# Side-chain swaps in an antibody Fv against an AraC-type domain

An exposed stretch of β-strands that mixes threonines and valines with charged residues poses an awkward problem: a binder must cover the nonpolar patches while replacing the water it strips from polar groups. Here that surface belongs to an AraC-type arabinose-binding/dimerisation domain-containing protein from Actinomycetes.

Target sequence: MKKTIPLDEGTDLVAKKMVGTGGTPFPRHSASHESVLVMVDGSCTITFPHVVRELQTGDTFIVPAHEVHQVVGTPDFAAVHVMPKNIRFAFTA

Starting Fv: VH: EVQLVQSGAEVKKPGASVKVSCKASGYNSKVRWIHWVRQAPGQGLEWIGGILMLLGAAKYRRKFQGRVTMTADTSTSTVYMELSSLRSEDTAVYYCTRTEYLSGLRILEYWGQGTLVTVSS VL: DVQVTQSPSSLSASVGDRVTITCRSSQSLKTFLSKDRLSWYLHKPGKAPQLLIYGASSRASGVPDRFSGSGSGTDFTLTISSLQPEDFATYYCLQNLHGDRTFGQGTKVEIK

Modelled complex:
């Protein structure tokens, strides 16, 4: 299962909660702006074309702009994702 | 029940390659990291790298970058570690180990029985 | 790279002794929201490593309460309160601060 839950929104920023269970991958994509991912429960993996990042509860990670990536729970996670309101996503196969 | 079963002992000559298998049965093995750790005679434990079976995504300790390749076959729930350009100092027992999530942490909890790789002339 | 250094490299002890092994990290292993990213393993020849302690101080399932872990940040301790015959082995600390794992060099506990 994968889920994104709205949390809060300001003038420039939006915060969402990401939840993944059972190792269900989130869609592979890139973003027009960097964002902040804060791990609040569980464990996930973020893959980039040339590097892999393992994240655990308590990790804070800056997701770079313009880099294709995919998030997957290993096996389950919850995170707070903070991004600019004008962020745009490009999804790939 | 989580079980990690490794392939049998290997004897290789310097310059050759070796490919060790690890069949990971049990719930969630495809969505958990499988790591490789070795111990050379008279030495301590040394982490080599790991692979996430579901995605085939691997990371390696810098020391082994360029000599090690990890792959997975999800249909058989098996991961492989291939080490090339073997030297005598690569003689070791090689273990696969599966991570668990315990209290917010990734922990090497389940281990295979080990595979002896001997590199000799 | 995060390095961990164990002390001592070896020690001799008798059944019933209190044993203390230390592990020092080159960087803090402390996290804001979770336990320190340090674990302890027991390893005997011909057997796979066995998890003893995770999160610096939490005993793994089935591990006797004579094993305890303490410390935080850069300095960690494994204590065996009353050494038993099955505890003669080599002990390793392991850090996983950023996913690249580093074992300490090991501490061999030998019968006196």
């Amino acid at each position: 299962m994968k889920k994104t839950i709205p949390l809060d929104e300001g003038t420039d920023l939006v915060a969402k909660k990401m939840v993944g269970t059972g190792g269900t991958p989130f869609p592979r994509h890139s973003a027009s702006h960097e964002s902040v991912l804060v791990m609040v429960d569980g464990s996930c993996t973020i893959t980039f074309p040339h590097v892999v990042r393992e994240l655990q509860t308590g990790d804070t990670f800056i997701v770079p702009a313009h880099e294709v990536h995919q998030v997957v729970g290993t096996p389950d996670f919850a995170a707070v994702h903070v991004m600019p309101k004008n962020i745009r996503f490009a999804f790939t196969a | 029940e989580v079980q990690l079963v490794q392939s049998g002992a290997e004897v290789k000559k310097p310059g050759a390659s070796v490919k060790v298998s690890c069949k990971a049965s049990g719930y969630n093995s495809k969505v958990r990291w499988i790591h490789w750790v070795r111990q050379a005679p008279g030495q301590g434990l040394e982490w080599i790298g790991g692979i996430l079976m579901l995605l085939g995504a691997a990371k390696y300790r810098r020391k082994f970058q360029g000599r090690v390749t990890m792959t997975a076959d999800t249909s058989t729930s098996t991961v492989y570690m291939e080490l090339s350009s073997l030297r005598s100092e690569d003689t070791a027992v090689y273990y696969c180990t599966r991570t668990e999530y315990l209290s917010g942490l990734r922990i090497l909890e389940y281990w295979g029985q080990g595979t002896l790789v001997t590199v000799s002339s | 790279d995060v390095q961990v250094t164990q002390s001592p490299s070896s020690l001799s002890a008798s059944v019933g002794d209190r044993v203390t092994i230390t592990c020092r990290s080159s960087q803090s292993l402390k996290t804001f929201l979770s336990k320190d990213r340090l674990s302890w393993y027991l390893h005997k020849p011909g057997k796979a490593p066995q998890l003893l302690i995770y999160g610096a101080s939490s005993r793994a399932s089935g591990v006797p309460d004579r094993f305890s872990g303490s410390g935080s940040g850069t300095d960690f301790t494994l204590t065996i309160s009353s050494l038993q015959p099955e505890d003669f082995a080599t002990y390793y600390c392991l850090q996983n601060l950023h996913g690249d794992r580093t074992f300490g060099q090991g501490t061999k506990v030998e019968i006196k």

All structures and binding effects are computed, not measured. Numbering is sequential along each chain. Binder residues are marked heavy-chain or light-chain, and unmarked ones belong to the target. The baseline is the best design so far.

## Round 1: heavy-chain K59D

The CDR-H2 lysine forms a salt bridge with target E54. The model says reversing its charge strengthens the interface, and the swap enters the baseline. The aspartate only grazes V52, while light-chain F32 gains contact with T60. These contacts do not clearly explain the gain.

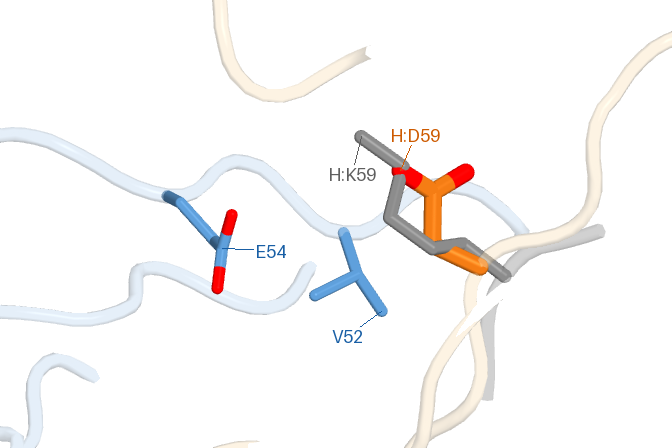
Heavy-chain K59D, with the old side chain gray, the new one orange, and target V52 and E54 blue. Only one of the repeated predictions is pictured each time, with dashes for its possible hydrogen bonds; the text follows the consensus of the predictions, so the two can differ.

## Round 2: heavy-chain W33I

This CDR-H1 tryptophan hydrogen-bonds to T45 and also covers V52, E54 and T74. The modeled complex suggests that isoleucine tightens binding, so it is carried forward. It still touches T45, V52 and E54, and new hydrogen bonds join heavy-chain R32 to the T74 backbone and heavy-chain H35 to E54. Less bulk may let these neighbors reach the target.

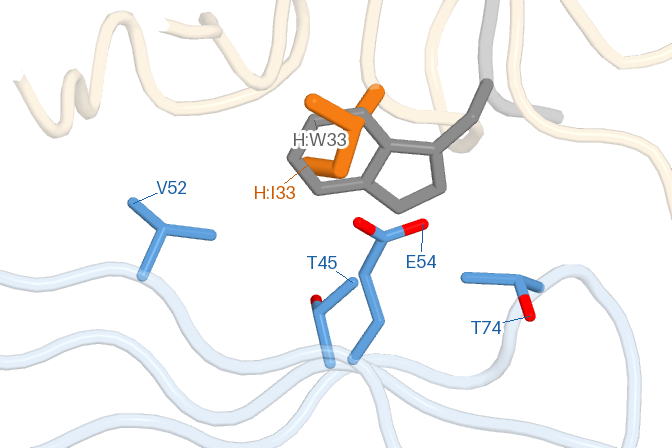
Heavy-chain W33I beside target T45, V52, E54 and T74.

## Round 3: heavy-chain R32L

The CDR-H1 arginine now hydrogen-bonds to the T74 backbone. The leucine variant looks like a worse binder than the baseline in the prediction. Leucine rests against T74, but nonpolar contact apparently cannot replace the bond.

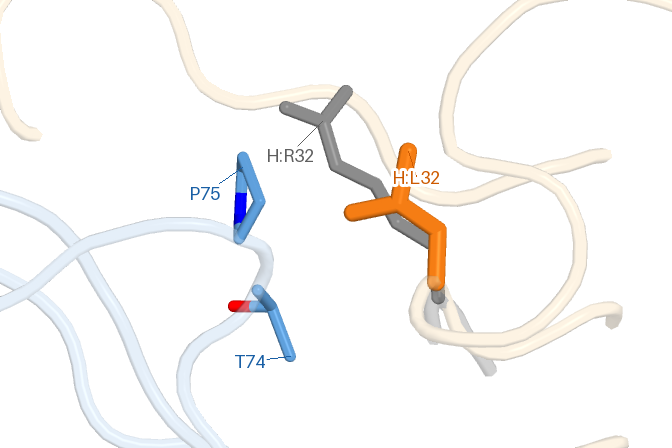
Heavy-chain R32L beside target T74 and P75.

## Round 4: heavy-chain R106L

This CDR-H3 arginine hydrogen-bonds to Q56 and the E54 backbone and forms a salt bridge with target D59. The model says leucine weakens the interface. It lies against S43, E54 and Q56 and keeps the bond from its own backbone to Q56, so the lost polar side-chain interactions are the likely cost.

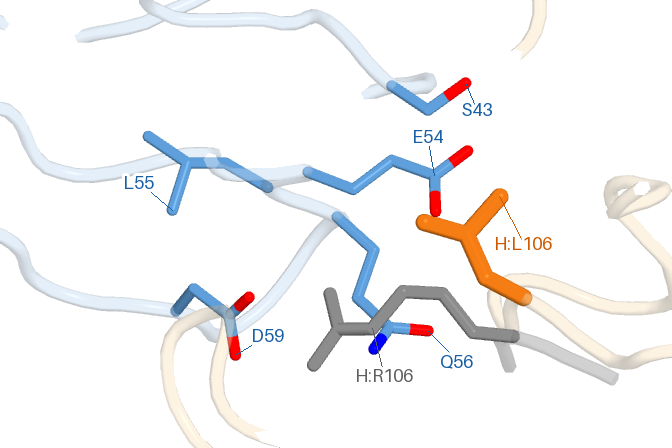
Heavy-chain R106L with target S43, E54, Q56 and D59.

## Round 5: heavy-chain L105I

The CDR-H3 leucine only brushes Q56. The modeled complex suggests that isoleucine leaves binding about the same, and the baseline stands. Its contact is equally faint, as seems reasonable for an isomer. A new salt bridge from heavy-chain R106 to E54 brings no evident benefit.

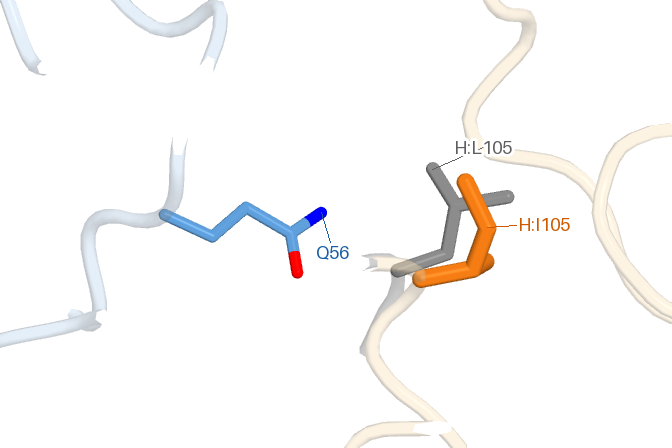
Heavy-chain L105I near target Q56.

## Round 6: heavy-chain R32N

Asparagine replaces the arginine bonded to the T74 backbone. This variant is predicted to bind less well than the baseline. Asparagine can donate hydrogen bonds but scarcely reaches T74, suggesting that polarity without length is insufficient.

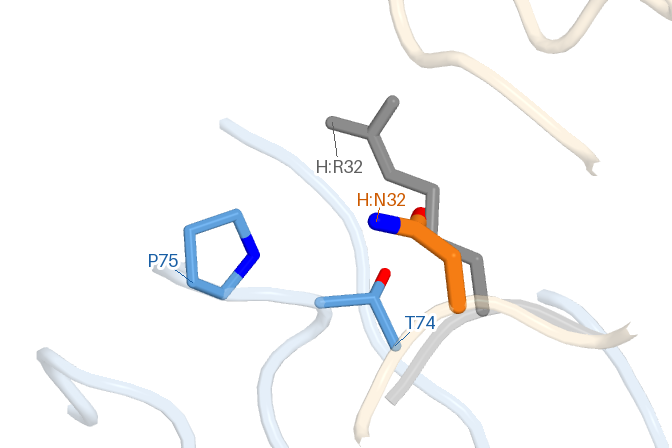
Heavy-chain R32N beside target T74 and P75.

## Round 7: heavy-chain G104S

This CDR-H3 glycine lightly touches Q56 and T57. The model says serine greatly weakens the interface. No reliable bound arrangement emerges, so any explanation is tentative: the loop may need glycine's backbone freedom or lack room for a side chain.

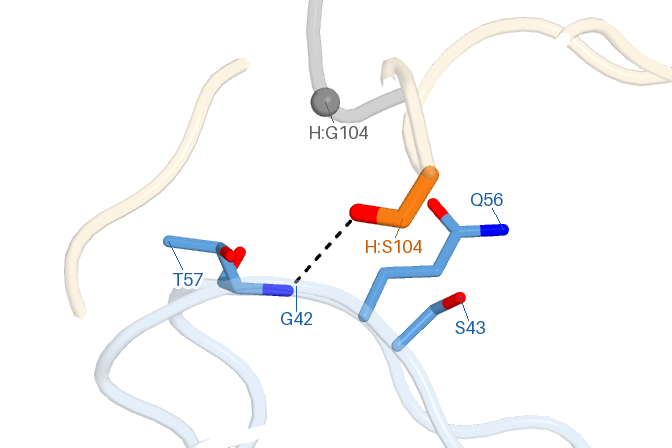
Heavy-chain G104S with target G42, S43, Q56 and T57.

## Round 8: heavy-chain V31Q

The CDR-H1 valine sits against T74 and P75 in a target loop. The modeled complex suggests that glutamine loosens binding. It skims G22, G23, T45, G73 and T74, probably trading a compact nonpolar fit for loose contacts.

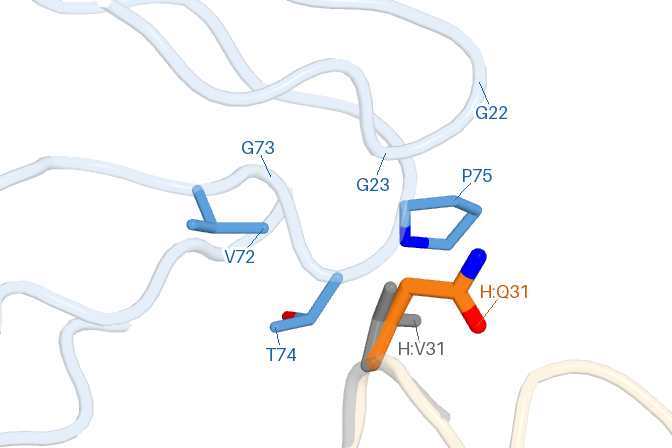
Heavy-chain V31Q among target G22, G23, G73, T74 and P75.

## Round 9: heavy-chain G104T

Threonine replaces the glycine at the edge of Q56 and T57. In the prediction, the variant looks like a far worse binder than the baseline. As with serine, the complex cannot be placed with confidence, consistent with a loop that tolerates side chains poorly here.

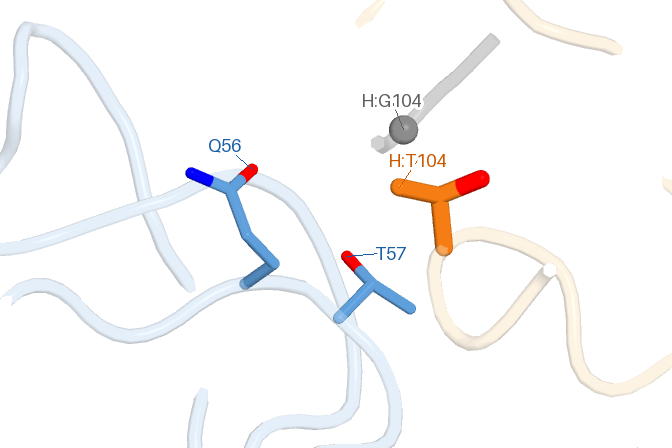
Heavy-chain G104T near target Q56 and T57.

## Round 10: light-chain F32Y

This CDR-L1 phenylalanine contacts target V38, G58, D59 and T60, and its backbone hydrogen-bonds to that of G58. The model says tyrosine weakens the interface. It gains a hydrogen bond to the M39 backbone but loses the G58 bond and the target D59 contact. Accommodating the hydroxyl may shift the whole residue.

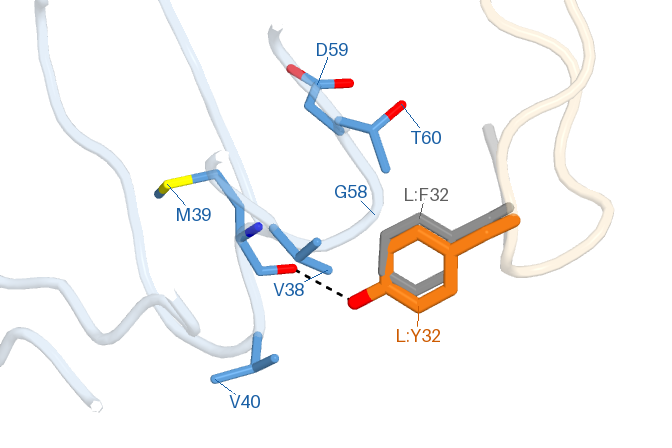
Light-chain F32Y with target V38, M39, G58, D59 and T60.

## Round 11: heavy-chain V31R

Arginine replaces the valine resting on T74 and P75. The modeled complex suggests much looser binding. Arginine only grazes G22, G23 and T74, and heavy-chain D59 loses its links to V52 and R53. Like glutamine, this long polar side chain seems unable to reproduce valine's fit.

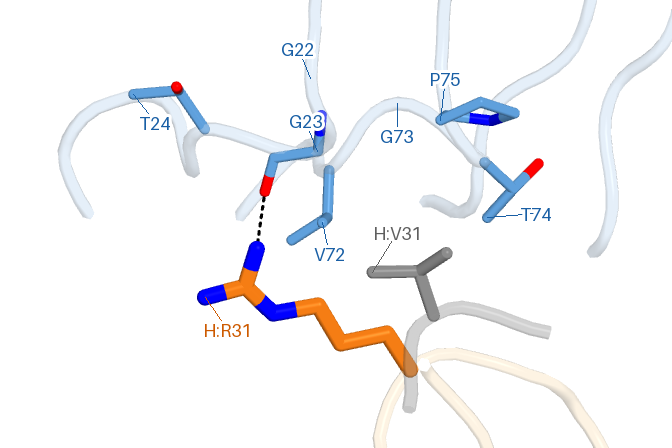
Heavy-chain V31R among target G22, G23, T74 and P75.

## Round 12: heavy-chain D59L

In the current baseline, this aspartate touches V51 and V52, hydrogen-bonds to the V52 backbone and forms a salt bridge with R53. The leucine variant looks like a far worse binder in the model. Only a glancing V52 contact remains, and heavy-chain H35 and R106 lose hydrogen bonds to E54. The carboxylate probably helps hold the binder along this strand.

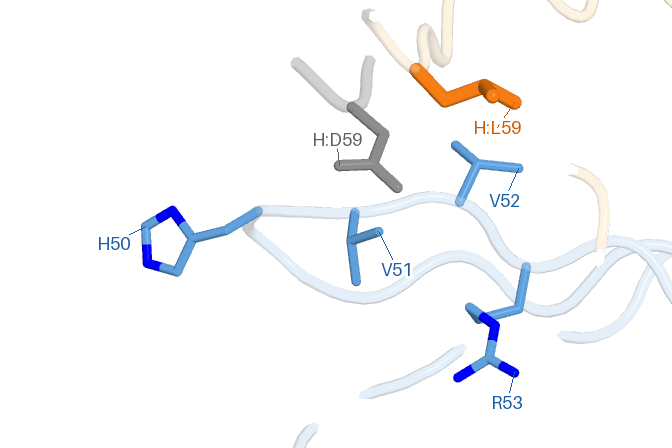
Heavy-chain D59L beside target H50, V51, V52 and R53.

## Round 13: heavy-chain Y101T

The CDR-H3 tyrosine lies across S43 and Q56. The model says threonine sharply weakens the interface. It touches G42 and hydrogen-bonds to S43 but gives up Q56, while heavy-chain V31, I33 and D59 also lose contacts. The ring's reach may help seat the other loops.

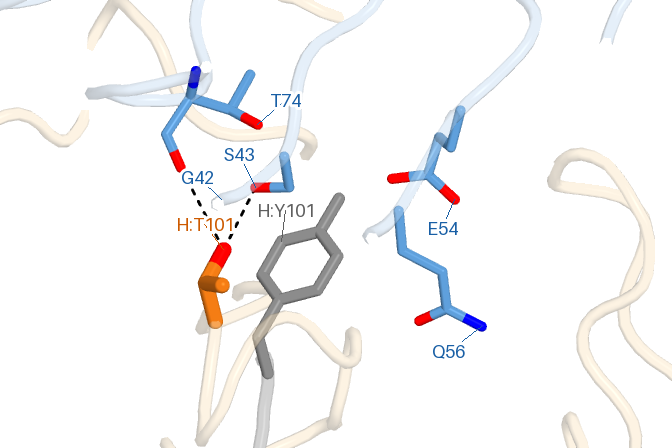
Heavy-chain Y101T with target G42, S43 and Q56.

## Round 14: heavy-chain R32S

Serine takes the place of the arginine that bonds to the T74 backbone. The modeled complex suggests that this loosens binding. Serine makes no lasting target contact, again pointing to a need for a long hydrogen-bond donor.

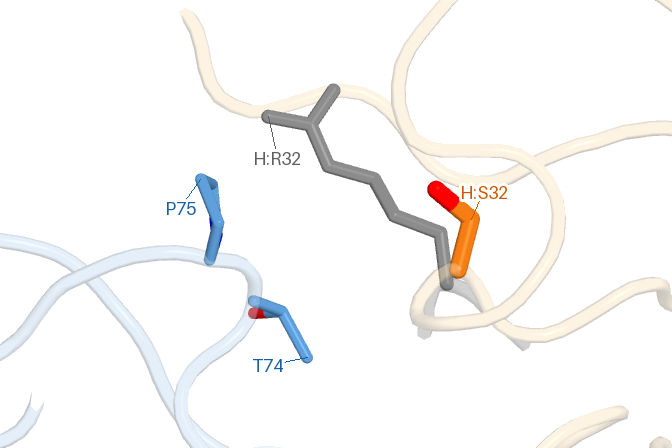
Heavy-chain R32S beside target T74 and P75.

## Round 15: light-chain R101Y

This CDR-L3 arginine forms a salt bridge with E54. The tyrosine variant is predicted to be a poorer binder than the baseline. Tyrosine hydrogen-bonds to E54, but a neutral hydroxyl is probably a weaker partner for the carboxylate than a positive charge.

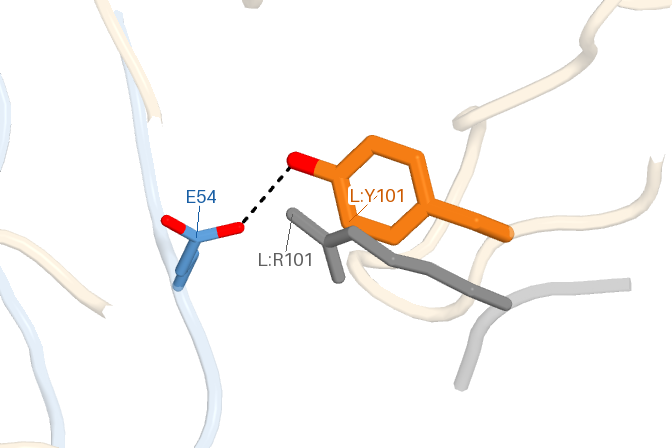
Light-chain R101Y near target E54.

## Round 16: heavy-chain I33V

The isoleucine from round 2 contacts T45, V52 and E54. The model says valine strengthens the interface, and the swap joins the baseline. Valine retains only the E54 contact, while heavy-chain L54 now meets P25. A smaller side chain again seems to help its neighbors settle.

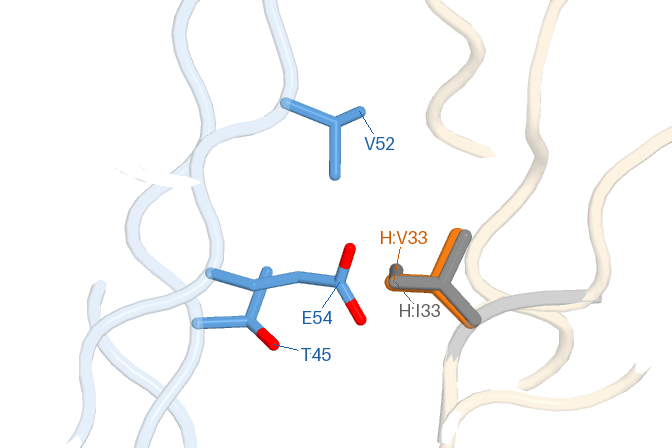
Heavy-chain I33V beside target T45, V52 and E54.

## Round 17: heavy-chain L105V

Valine shortens the leucine that brushes Q56. The modeled complex suggests that binding loosens. Valine also skims Q56. Light-chain F32 loses its backbone bond to G58, while light-chain R37 gains contacts with Q56 and T57. Since isoleucine is tolerated, size may matter, but these mixed changes leave the cause unclear.

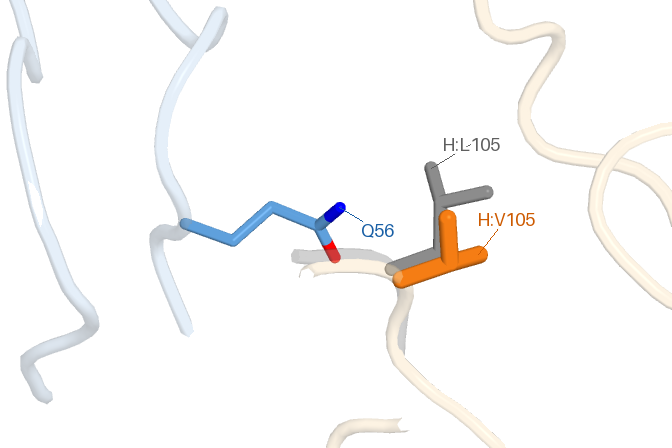
Heavy-chain L105V near target Q56.

## The design with heavy-chain W33V and K59D

The round 16 variant ranks highest and is predicted to bind far better than the start, with a confidently modeled interface. It carries heavy-chain K59D and W33V, the latter by way of isoleucine.

Final Fv: VH: EVQLVQSGAEVKKPGASVKVSCKASGYNSKVRVIHWVRQAPGQGLEWIGGILMLLGAADYRRKFQGRVTMTADTSTSTVYMELSSLRSEDTAVYYCTRTEYLSGLRILEYWGQGTLVTVSS VL: DVQVTQSPSSLSASVGDRVTITCRSSQSLKTFLSKDRLSWYLHKPGKAPQLLIYGASSRASGVPDRFSGSGSGTDFTLTISSLQPEDFATYYCLQNLHGDRTFGQGTKVEIK

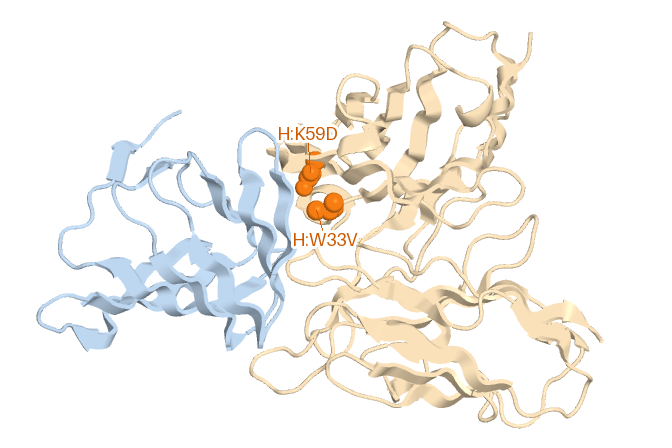
The whole final complex, with the target pale blue, the binder pale orange, and heavy-chain V33 and D59 as orange spheres.

## What this target wants from a binder

The predictions favor matched charges along the target's strands: heavy-chain D59 facing R53, light-chain R101 facing E54, and heavy-chain R106 facing target D59. Each neutral replacement tried at these positions fares worse.

At the T74–P75 loop, they favor compact, nonpolar heavy-chain V31 beside the long donor heavy-chain R32. Heavy-chain position 33 does best with a small branched hydrophobe. Aromatic rings suit heavy-chain Y101, over S43 and Q56, and light-chain F32, over V38 and G58.

The modeled results argue against long polar residues at heavy-chain 31, bulk at heavy-chain 33, replacing heavy-chain G104, shortening heavy-chain L105, or adding a hydroxyl to light-chain F32. A new hydrogen bond alone is a poor guide, since several swaps gain one and are still predicted to bind less well.